# Shaping a minibinder against a bacterial acetyl transferase

The target, a bacterial acetyl transferase or one domain of it: MKEKIVLIGGGGHCHSVIDVIEQENRYEIIGIVDTKENIGKKILDYKIIACDDDLETIFLSCKNALITVGQIESNKIRVKIYNKLKKIGFNLPVIISPLAYVSKHSFIEEGTIIMHHALVNANAKIGKNCIINTKALIEHDCIVEDNCHISTASVINGGVRVKENSFLGSNATSKQSIEIDGFIKAGSLAK

The starting minibinder, 64 residues long: SEDEYDERMMRMLEEEVDALYDRLRAAEGNSEEAQAAQAEMRAKARIYYRHRRRLDRRRRARGQ

Predicted starting complex, target first:
């Protein structure tokens, strides 16, 4: 019998995450938490069942959560939700697409999701509450600190450190062995 | 012990809320059945957190 999981955030990123969770087939999605106005609305085969005020009640029936609020310009909402979930006592498992390649020599911390076709190479270390998005490449010996979003098809070359709370936009590429801190525009080269 | 009693009560309430959640999922949205289940769930959660606060207070007093 699969363990239960609740998703926090019913936006477009949630659609993609649902597909990953279904493919991984380790968790039963019980529903989505969003704003009070959206309760009852459907997200794919699931429903928005509650709002943030109900998280403490949900915890009695479901001990696992995953943040499915996306990160475009700011991670402040994701960080606030992360802290609330930890205070209540939720487990925040690592969710990994079966279609991703994740090296057995890599390390990934709680609350992080690895989307379809992402590659996490040897000795890479990924912190808490990160989004390693679709087709992103994290090369060998990289360190991605907490609360980062490495967006769709972006490339982090070998030995790079991505500082906490950073965002790399879609299709961005880094040079090797640098430190990235902050917001990297989509399609750009970080150097 | 008082810790064991609180922990037992918390587990019992978790089981009760889990059963109520199954009823809520089966019920039509906004129905009287759904509303009743939600109200019961909230009431049991209040009791659960009373036990949890008691436990946390004792642990804090012991430096844990």
């Amino acid at each position: 019998m699969k363990e239960k999981i609740v998703l926090i955030g019913g936006g477009g990123h949630c659609h993609s995450v649902i597909d990953v969770i279904e493919q991984e087939n380790r968790y039963e999605i019980i529903g989505i938490v969003d704003t009070k106005e959206n309760i009852g609305k459907k997200i794919l085969d699931y429903k928005i069942i509650a709002c943030d005020d109900d998280l403490e009640t949900i915890f009695l029936s479901c001990k696992n959560a995953l943040i499915t609020v996306g990160q475009i310009e700011s991670n402040k909402i994701r960080v606030k939700i992360y802290n609330k979930l930890k205070k209540i006592g939720f487990n925040l498992p690592v969710i990994i697409s079966p279609l991703a390649y994740v090296s057995k020599h890599s390390f990934i911390e709680e609350g992080t999701i690895i989307m379809h076709h992402a590659l996490v190479n040897a000795n890479a270390k990924i912190g808490k509450n990160c989004i390693i998005n679709t087709k992103a490449l994290i090369e060998h010996d990289c360190i991605v600190e907490d609360n980062c979003h490495i967006s769709t098809a972006s490339v982090i070359n070998g030995g790079v450190r991505v500082k906490e709370n950073s965002f790399l936009g879609s299709n961005a590429t880094s040079k090797q062995s640098i430190e990235i801190d902050g917001f990297i525009k989509a399609g750009s080269l970080a150097k | 012990s008082e810790d064991e009693y609180d922990e037992r009560m918390m587990r019992m309430l978790e089981e009760e809320v889990d059963a109520l959640y199954d009823r809520l999922r089966a019920a039509e949205g906004n129905s009287e059945e759904a509303q009743a289940a939600q109200a019961e769930m909230r009431a049991k959660a209040r009791i659960y957190y009373r036990h949890r606060r008691r436990l946390d207070r004792r642990r804090r007093a012991r430096g844990q």

The site combined a helical stretch of the target, Asp54 to Ser61, with nearby strand and loop residues. Target Leu60 was surrounded by binder Glu14 and Val17 from helix 1 and Tyr48 and Tyr49 from helix 2. Target Ile30 and Ile49 offered more nonpolar surface, while target Lys4, Glu28, Asp54 and Lys63 formed salt bridges with the binder.

All structures and binding changes described here were computed, not measured in a laboratory. Each trial modified the current lead, initially the starting design. Residues belong to the binder unless marked as the target's.

## Trial 1: D18N

Asp18, in helix 1, formed a salt bridge with target Lys4 and a hydrogen bond with target Ser61. With D18N, predicted binding deteriorated relative to the current lead.

Asn18 merely rested against target Ser61, and Tyr21 lost contact with target Ile49. The missing polar bonds, the disturbed packing or both may have been responsible. The mutation was dropped.

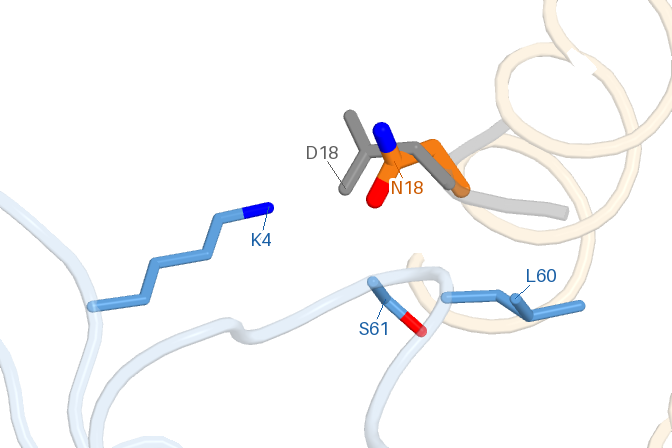
D18N beside target Lys4, Leu60 and Ser61, with the old side chain gray, the new one orange and target residues blue. These views use one predicted model apiece and draw its polar contacts as dashes; only those that persist from model to model count as bonds in the text.

## Trial 2: A45M and Y48I

In helix 2, Ala45 lay against target Thr57 and Tyr48 against target Leu60. The effect of A45M with Y48I on modelled binding was a large reduction.

The variant could not be placed reliably and was discarded. Methionine may have crowded a tight space, or isoleucine may have lacked the ring's reach, but their effects could not be separated.

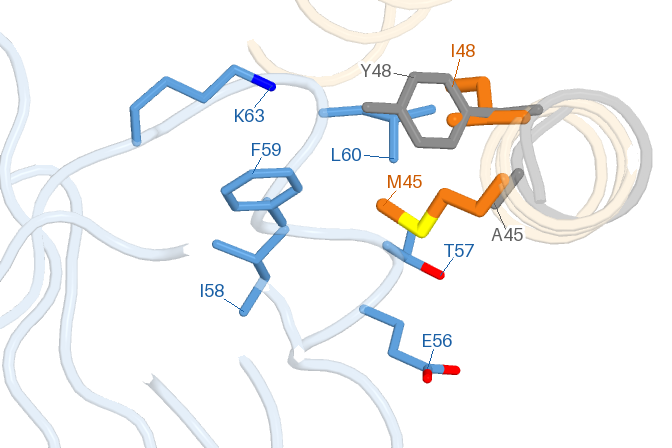
A45M and Y48I superimposed on the earlier design's pose, near target Thr57 and Leu60.

## Trial 3: Y49R

Tyr49, in helix 2, touched target Glu56 and Leu60 and hydrogen-bonded to the former's backbone. Y49R seemed to hurt predicted binding severely.

No dependable bound arrangement emerged, and tyrosine stayed. A flexible, charged arginine was probably a poor substitute for a flat ring against leucine.

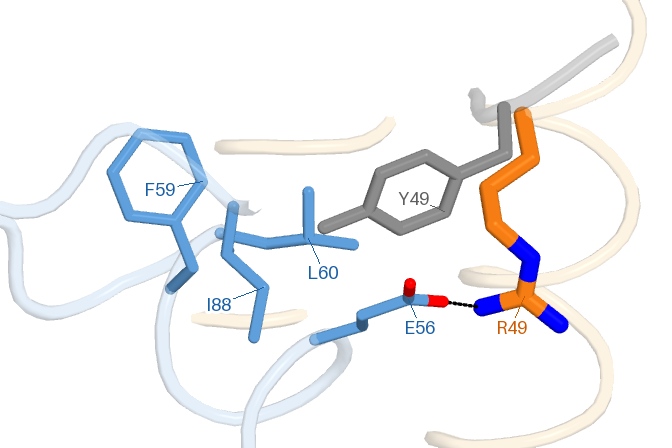
Y49R near target Glu56, Phe59, Leu60 and Ile88.

## Trial 4: Y21F and L24I

In helix 1, Tyr21 contacted target Ile30 and Ile49 and hydrogen-bonded to the former's backbone, while Leu24 had no consistent partner. With Y21F and L24I, computed binding improved greatly, and this variant became the current lead.

Phe21, lacking the hydroxyl, settled among target Ile49, Thr57, Ile58 and Ser61. Ile24 met target Ile49, and the backbones of Ile24 and Gly29 hydrogen-bonded to target Lys47. Asp18 and Arg25 also gained packing, although Arg52 lost its bond to the backbone of target Ile88. A closer fit around target Ile49 and Lys47 probably helped, but neither mutation was tested alone.

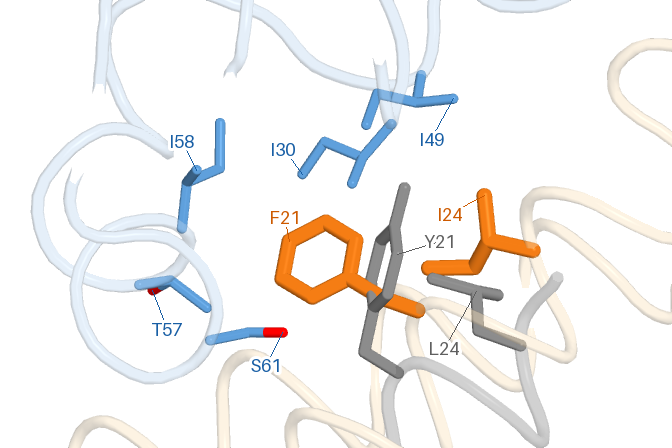
Y21F and L24I with target Ile30, Ile49, Thr57, Ile58 and Ser61.

## Trial 5: M41A

Met41, in helix 2, leaned on target Thr57. Judged against the current lead, the predicted effect of M41A was an improvement, and the mutation was carried forward.

Ala41 only grazed target Thr57, but Gln38 gained a hydrogen bond to the backbone of target Ile49. Removing bulk may have let helix 2 sit better, outweighing the loss of Phe21's contact with target Ser61 and Arg25's salt bridge with target Glu28.

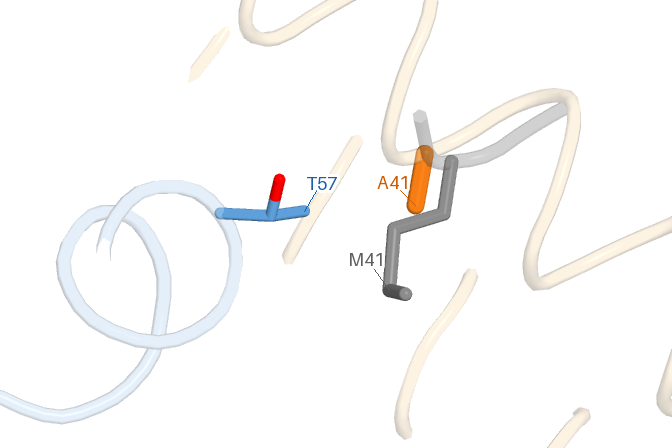
M41A beside target Thr57.

## Trial 6: E28P

Binder Glu28, in the loop between the helices, brushed target Lys47. E28P seemed not to matter for predicted binding and was not kept.

Proline's contact was equally faint, suggesting that this side chain contributed little. Arg25 regained its salt bridge with target Glu28 without evident benefit.

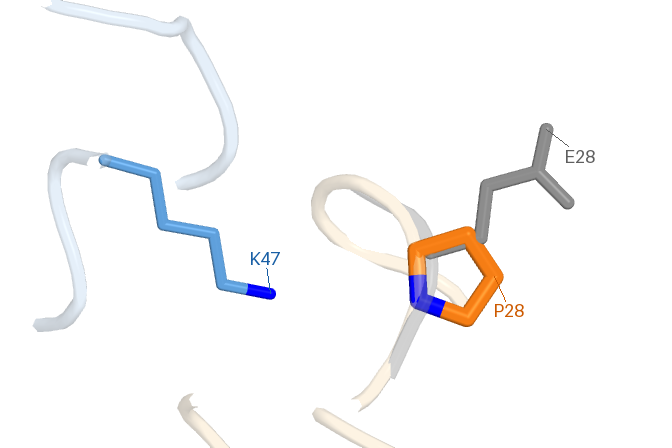
E28P beside target Lys47.

## Trial 7: R52F

Arg52, in helix 2, made only glancing contact with target Phe59 and Ile88. With R52F, modelled binding remained essentially unchanged, so the current lead stood.

Phe52 found no lasting partner. Those nonpolar target residues were apparently too far away to reward an aromatic ring.

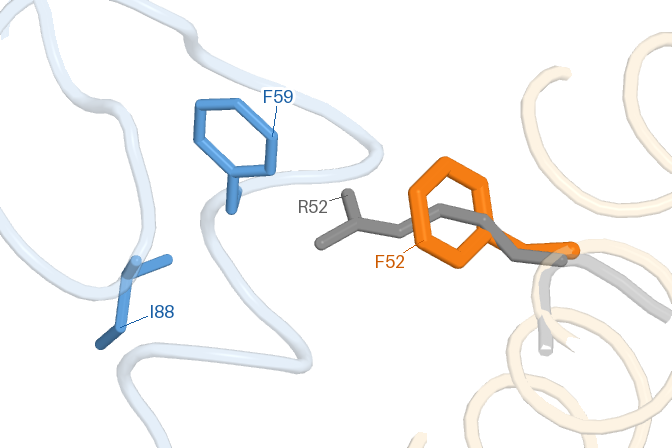
R52F near target Phe59 and Ile88.

## Trial 8: I24P

Ile24 touched target Ile49 and bonded through its backbone to target Lys47. The computed effect of I24P on binding was a reduction, and isoleucine was retained.

Pro24 kept neither contact. Phe21 also left target Ile49, Arg25 left target Ile30, and Ala27 lost its backbone bond to target Lys47. Gains elsewhere did not compensate. Proline lacks an amide hydrogen and probably distorted the end of helix 1.

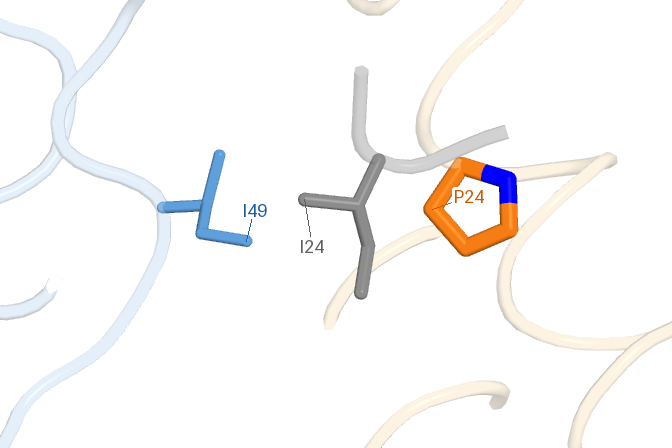
I24P beside target Ile49.

## Trial 9: A45N

Ala45 presented its methyl group to target Thr57. A45N seemed to hurt predicted binding and was rejected.

Asn45 reached both target Thr57 and Leu60, but Tyr49, one helical turn away, lost its hold on target Glu56 and Leu60. The larger, polar side chain apparently gained contact at a more valuable neighbor's expense.

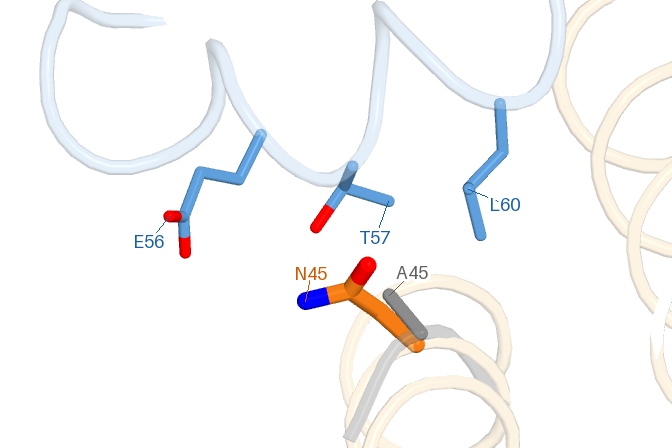
A45N with target Glu56, Thr57 and Leu60.

## Trial 10: F21L

Phe21 nestled against target Ile49, Thr57 and Ile58. With F21L, expected binding stayed about level with the current lead, which was retained.

Leu21 touched target Ser61 instead, and Arg25 paired with target Glu28. The contacts did not readily explain why losing the ring's packing cost so little.

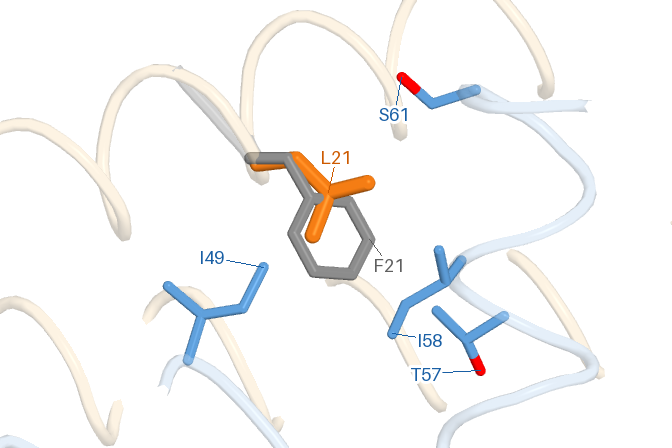
F21L with target Ile49, Thr57, Ile58 and Ser61.

## Trial 11: D18T

Asp18 still bridged to target Lys4, and both touched and hydrogen-bonded to target Ser61. The effect of D18T on predicted binding was neutral, and aspartate stayed.

Thr18 kept only the packing, while Arg25 bridged to target Glu28. Asparagine had lost the same polar bonds in an earlier lead, so their absence alone was an incomplete explanation for trial 1.

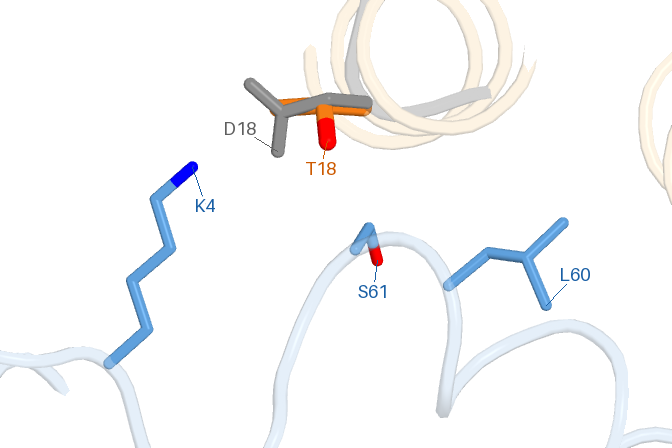
D18T with target Lys4, Leu60 and Ser61.

## Trial 12: R25I

Arg25, in helix 1, lay against target Ile30, close to the positive charge of target Lys4. R25I seemed to make no real difference to computed binding and was not adopted.

Ile25 preserved the packing, and Phe21 added contact with target Ser61. Any repulsion between the two positive charges had presumably been mild.

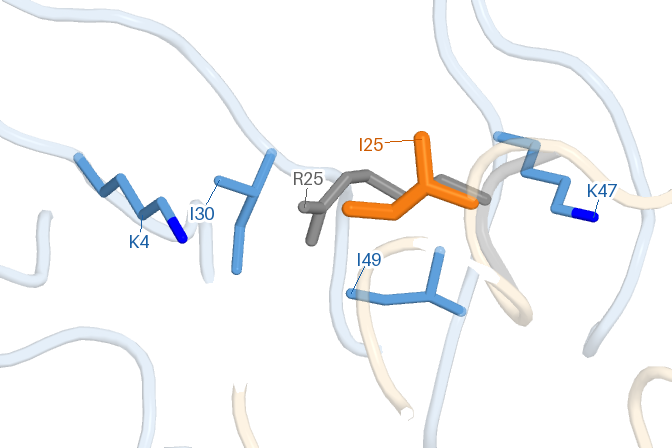
R25I with target Lys4, Ile30, Lys47 and Ile49.

## Trial 13: F21K

F21K replaced the ring lying against target Ile49, Thr57 and Ile58 with a charged chain. Relative to the current lead, predicted binding deteriorated sharply, and the variant was discarded.

Lys21 touched only target Ser61. Ile24 lost its contacts with target Lys47 and Ile49, and Asp18 its hydrogen bond to target Ser61, although helix 2 gained contacts. Since leucine was tolerated, the likely problem was placing a charge in nonpolar surroundings.

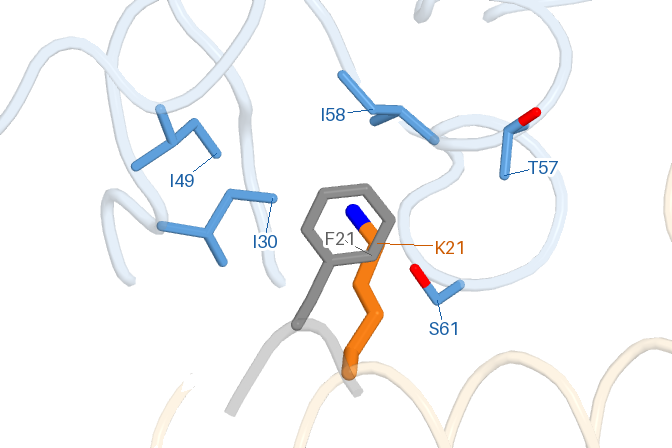
F21K with target Ile30, Ile49, Thr57, Ile58 and Ser61.

## Trial 14: R25Q

R25Q put a neutral, polar residue where Arg25 met target Ile30 near target Lys4. Its effect on modelled binding was negligible, leaving the current lead in place.

Gln25 still touched target Ile30, and Phe21 again reached target Ser61. Quite different side chains could apparently supply this packing.

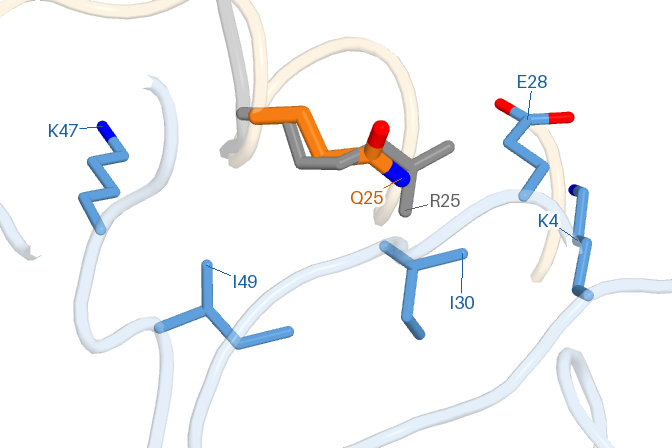
R25Q with target Lys4, Glu28, Ile30, Lys47 and Ile49.

## Trial 15: G63R

Gly63, in the C-terminal tail, had no stable contact with the target. G63R seemed irrelevant to predicted binding and was left out.

Arg63 found no partner either, probably because it lay too far from the interface.

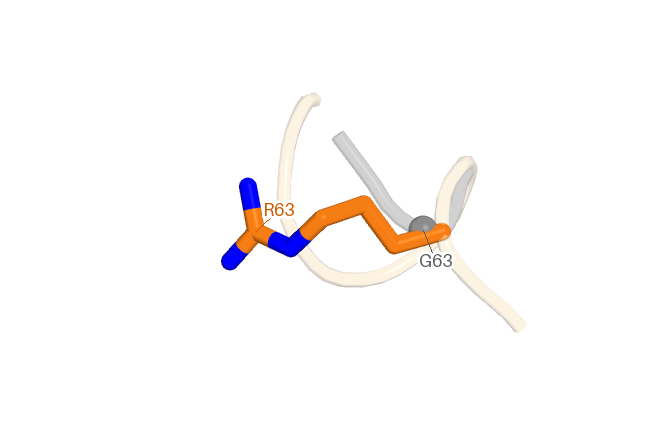
G63R, with no target residue close enough to draw.

## Trial 16: E14Q and F21Y

Glu14 touched target Leu60 and formed a salt bridge with target Lys63, while Phe21 contacted target Ile49, Thr57 and Ile58. With E14Q and F21Y, computed binding held roughly steady, and neither was kept.

Both new residues preserved the packing, but Gln14 lost the salt bridge. Tyrosine's fit here hinted that L24I had mattered more in trial 4, though the accompanying mutations prevented a clean comparison.

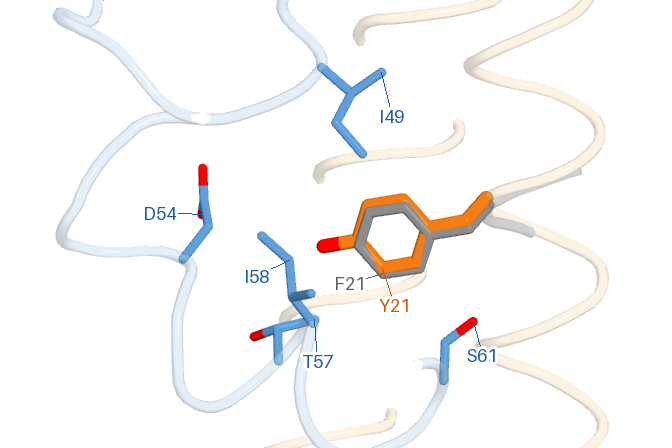
F21Y with target Ile49, Asp54, Thr57, Ile58 and Ser61.

## Trial 17: R25E and Y49K

Arg25 rested on target Ile30, and Tyr49 engaged target Glu56 and Leu60. The joint effect of R25E and Y49K was a reduction in predicted binding, so both were dropped.

Glu25 kept its packing but sat near the like charge of target Glu28. Lys49 traded tyrosine's packing and hydrogen bond for a salt bridge with target Glu56, and Asp22 paired with target Lys4. Losing the ring was a plausible cause, given trial 3, but repulsion at position 25 could have contributed.

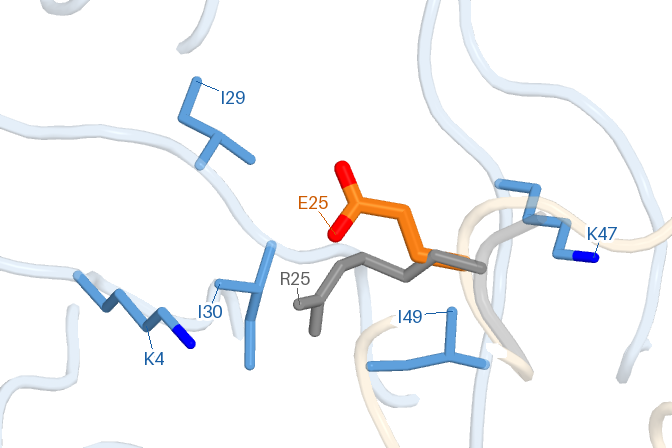
R25E with target Lys4, Ile29, Ile30, Lys47 and Ile49.

## Trial 18: A27E

Ala27, in the connecting loop, hydrogen-bonded through its backbone to target Lys47. A27E seemed not to matter for modelled binding and was not adopted.

Glu27 kept that bond, which presumably needed no particular side chain. Phe21 reached target Ser61, and Asp22 and Arg25 bridged to target Lys4 and Glu28 respectively, to no apparent advantage.

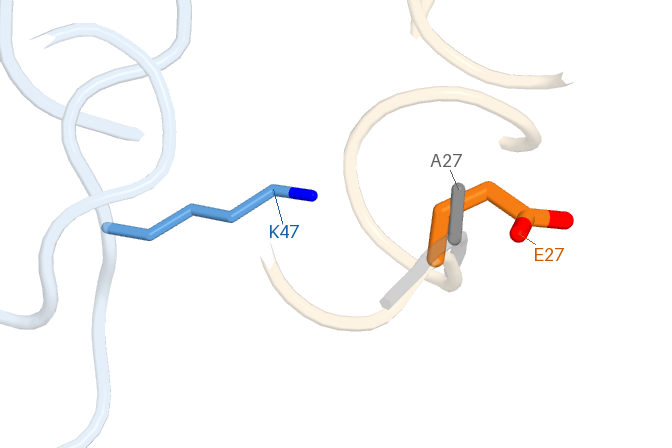
A27E beside target Lys47.

## The resulting design and what the target wants

The best design overall carried Y21F, L24I and M41A: SEDEYDERMMRMLEEEVDALFDRIRAAEGNSEEAQAAQAEARAKARIYYRHRRRLDRRRRARGQ

It was predicted to bind far better than the starting design, with a confidently modelled interface.

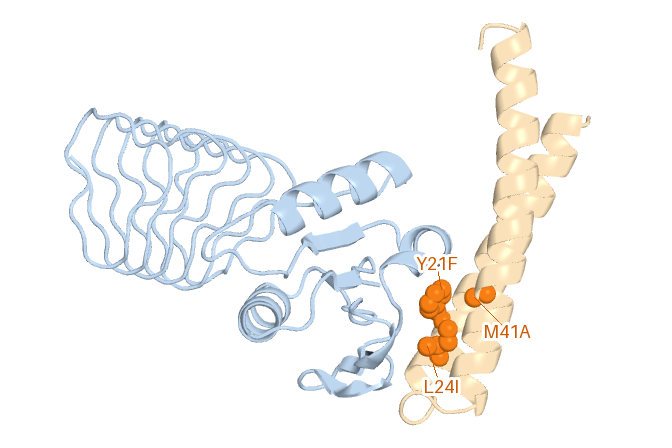
The whole final complex, with the target pale blue, the binder pale orange and side chains that differ from the start as orange spheres.

The predictions favored two areas of packing. In one, Glu14, Val17, Tyr48 and Tyr49 enclosed target Leu60, with tyrosine preferred at 49. In the other, an uncharged, largely hydrophobic residue at 21 and isoleucine at 24 lay near target Ile49, while the backbones at 24, 27 and 29 held target Lys47. Alanine was favored at both 41 and 45, facing target Thr57.

Position 25 accepted arginine, isoleucine or glutamine against target Ile30, and extra salt bridges brought no evident reward. The predictions argued against lysine at 21, proline at 24, larger residues at 45, positive residues replacing Tyr49 and, at least in the starting design, asparagine at 18.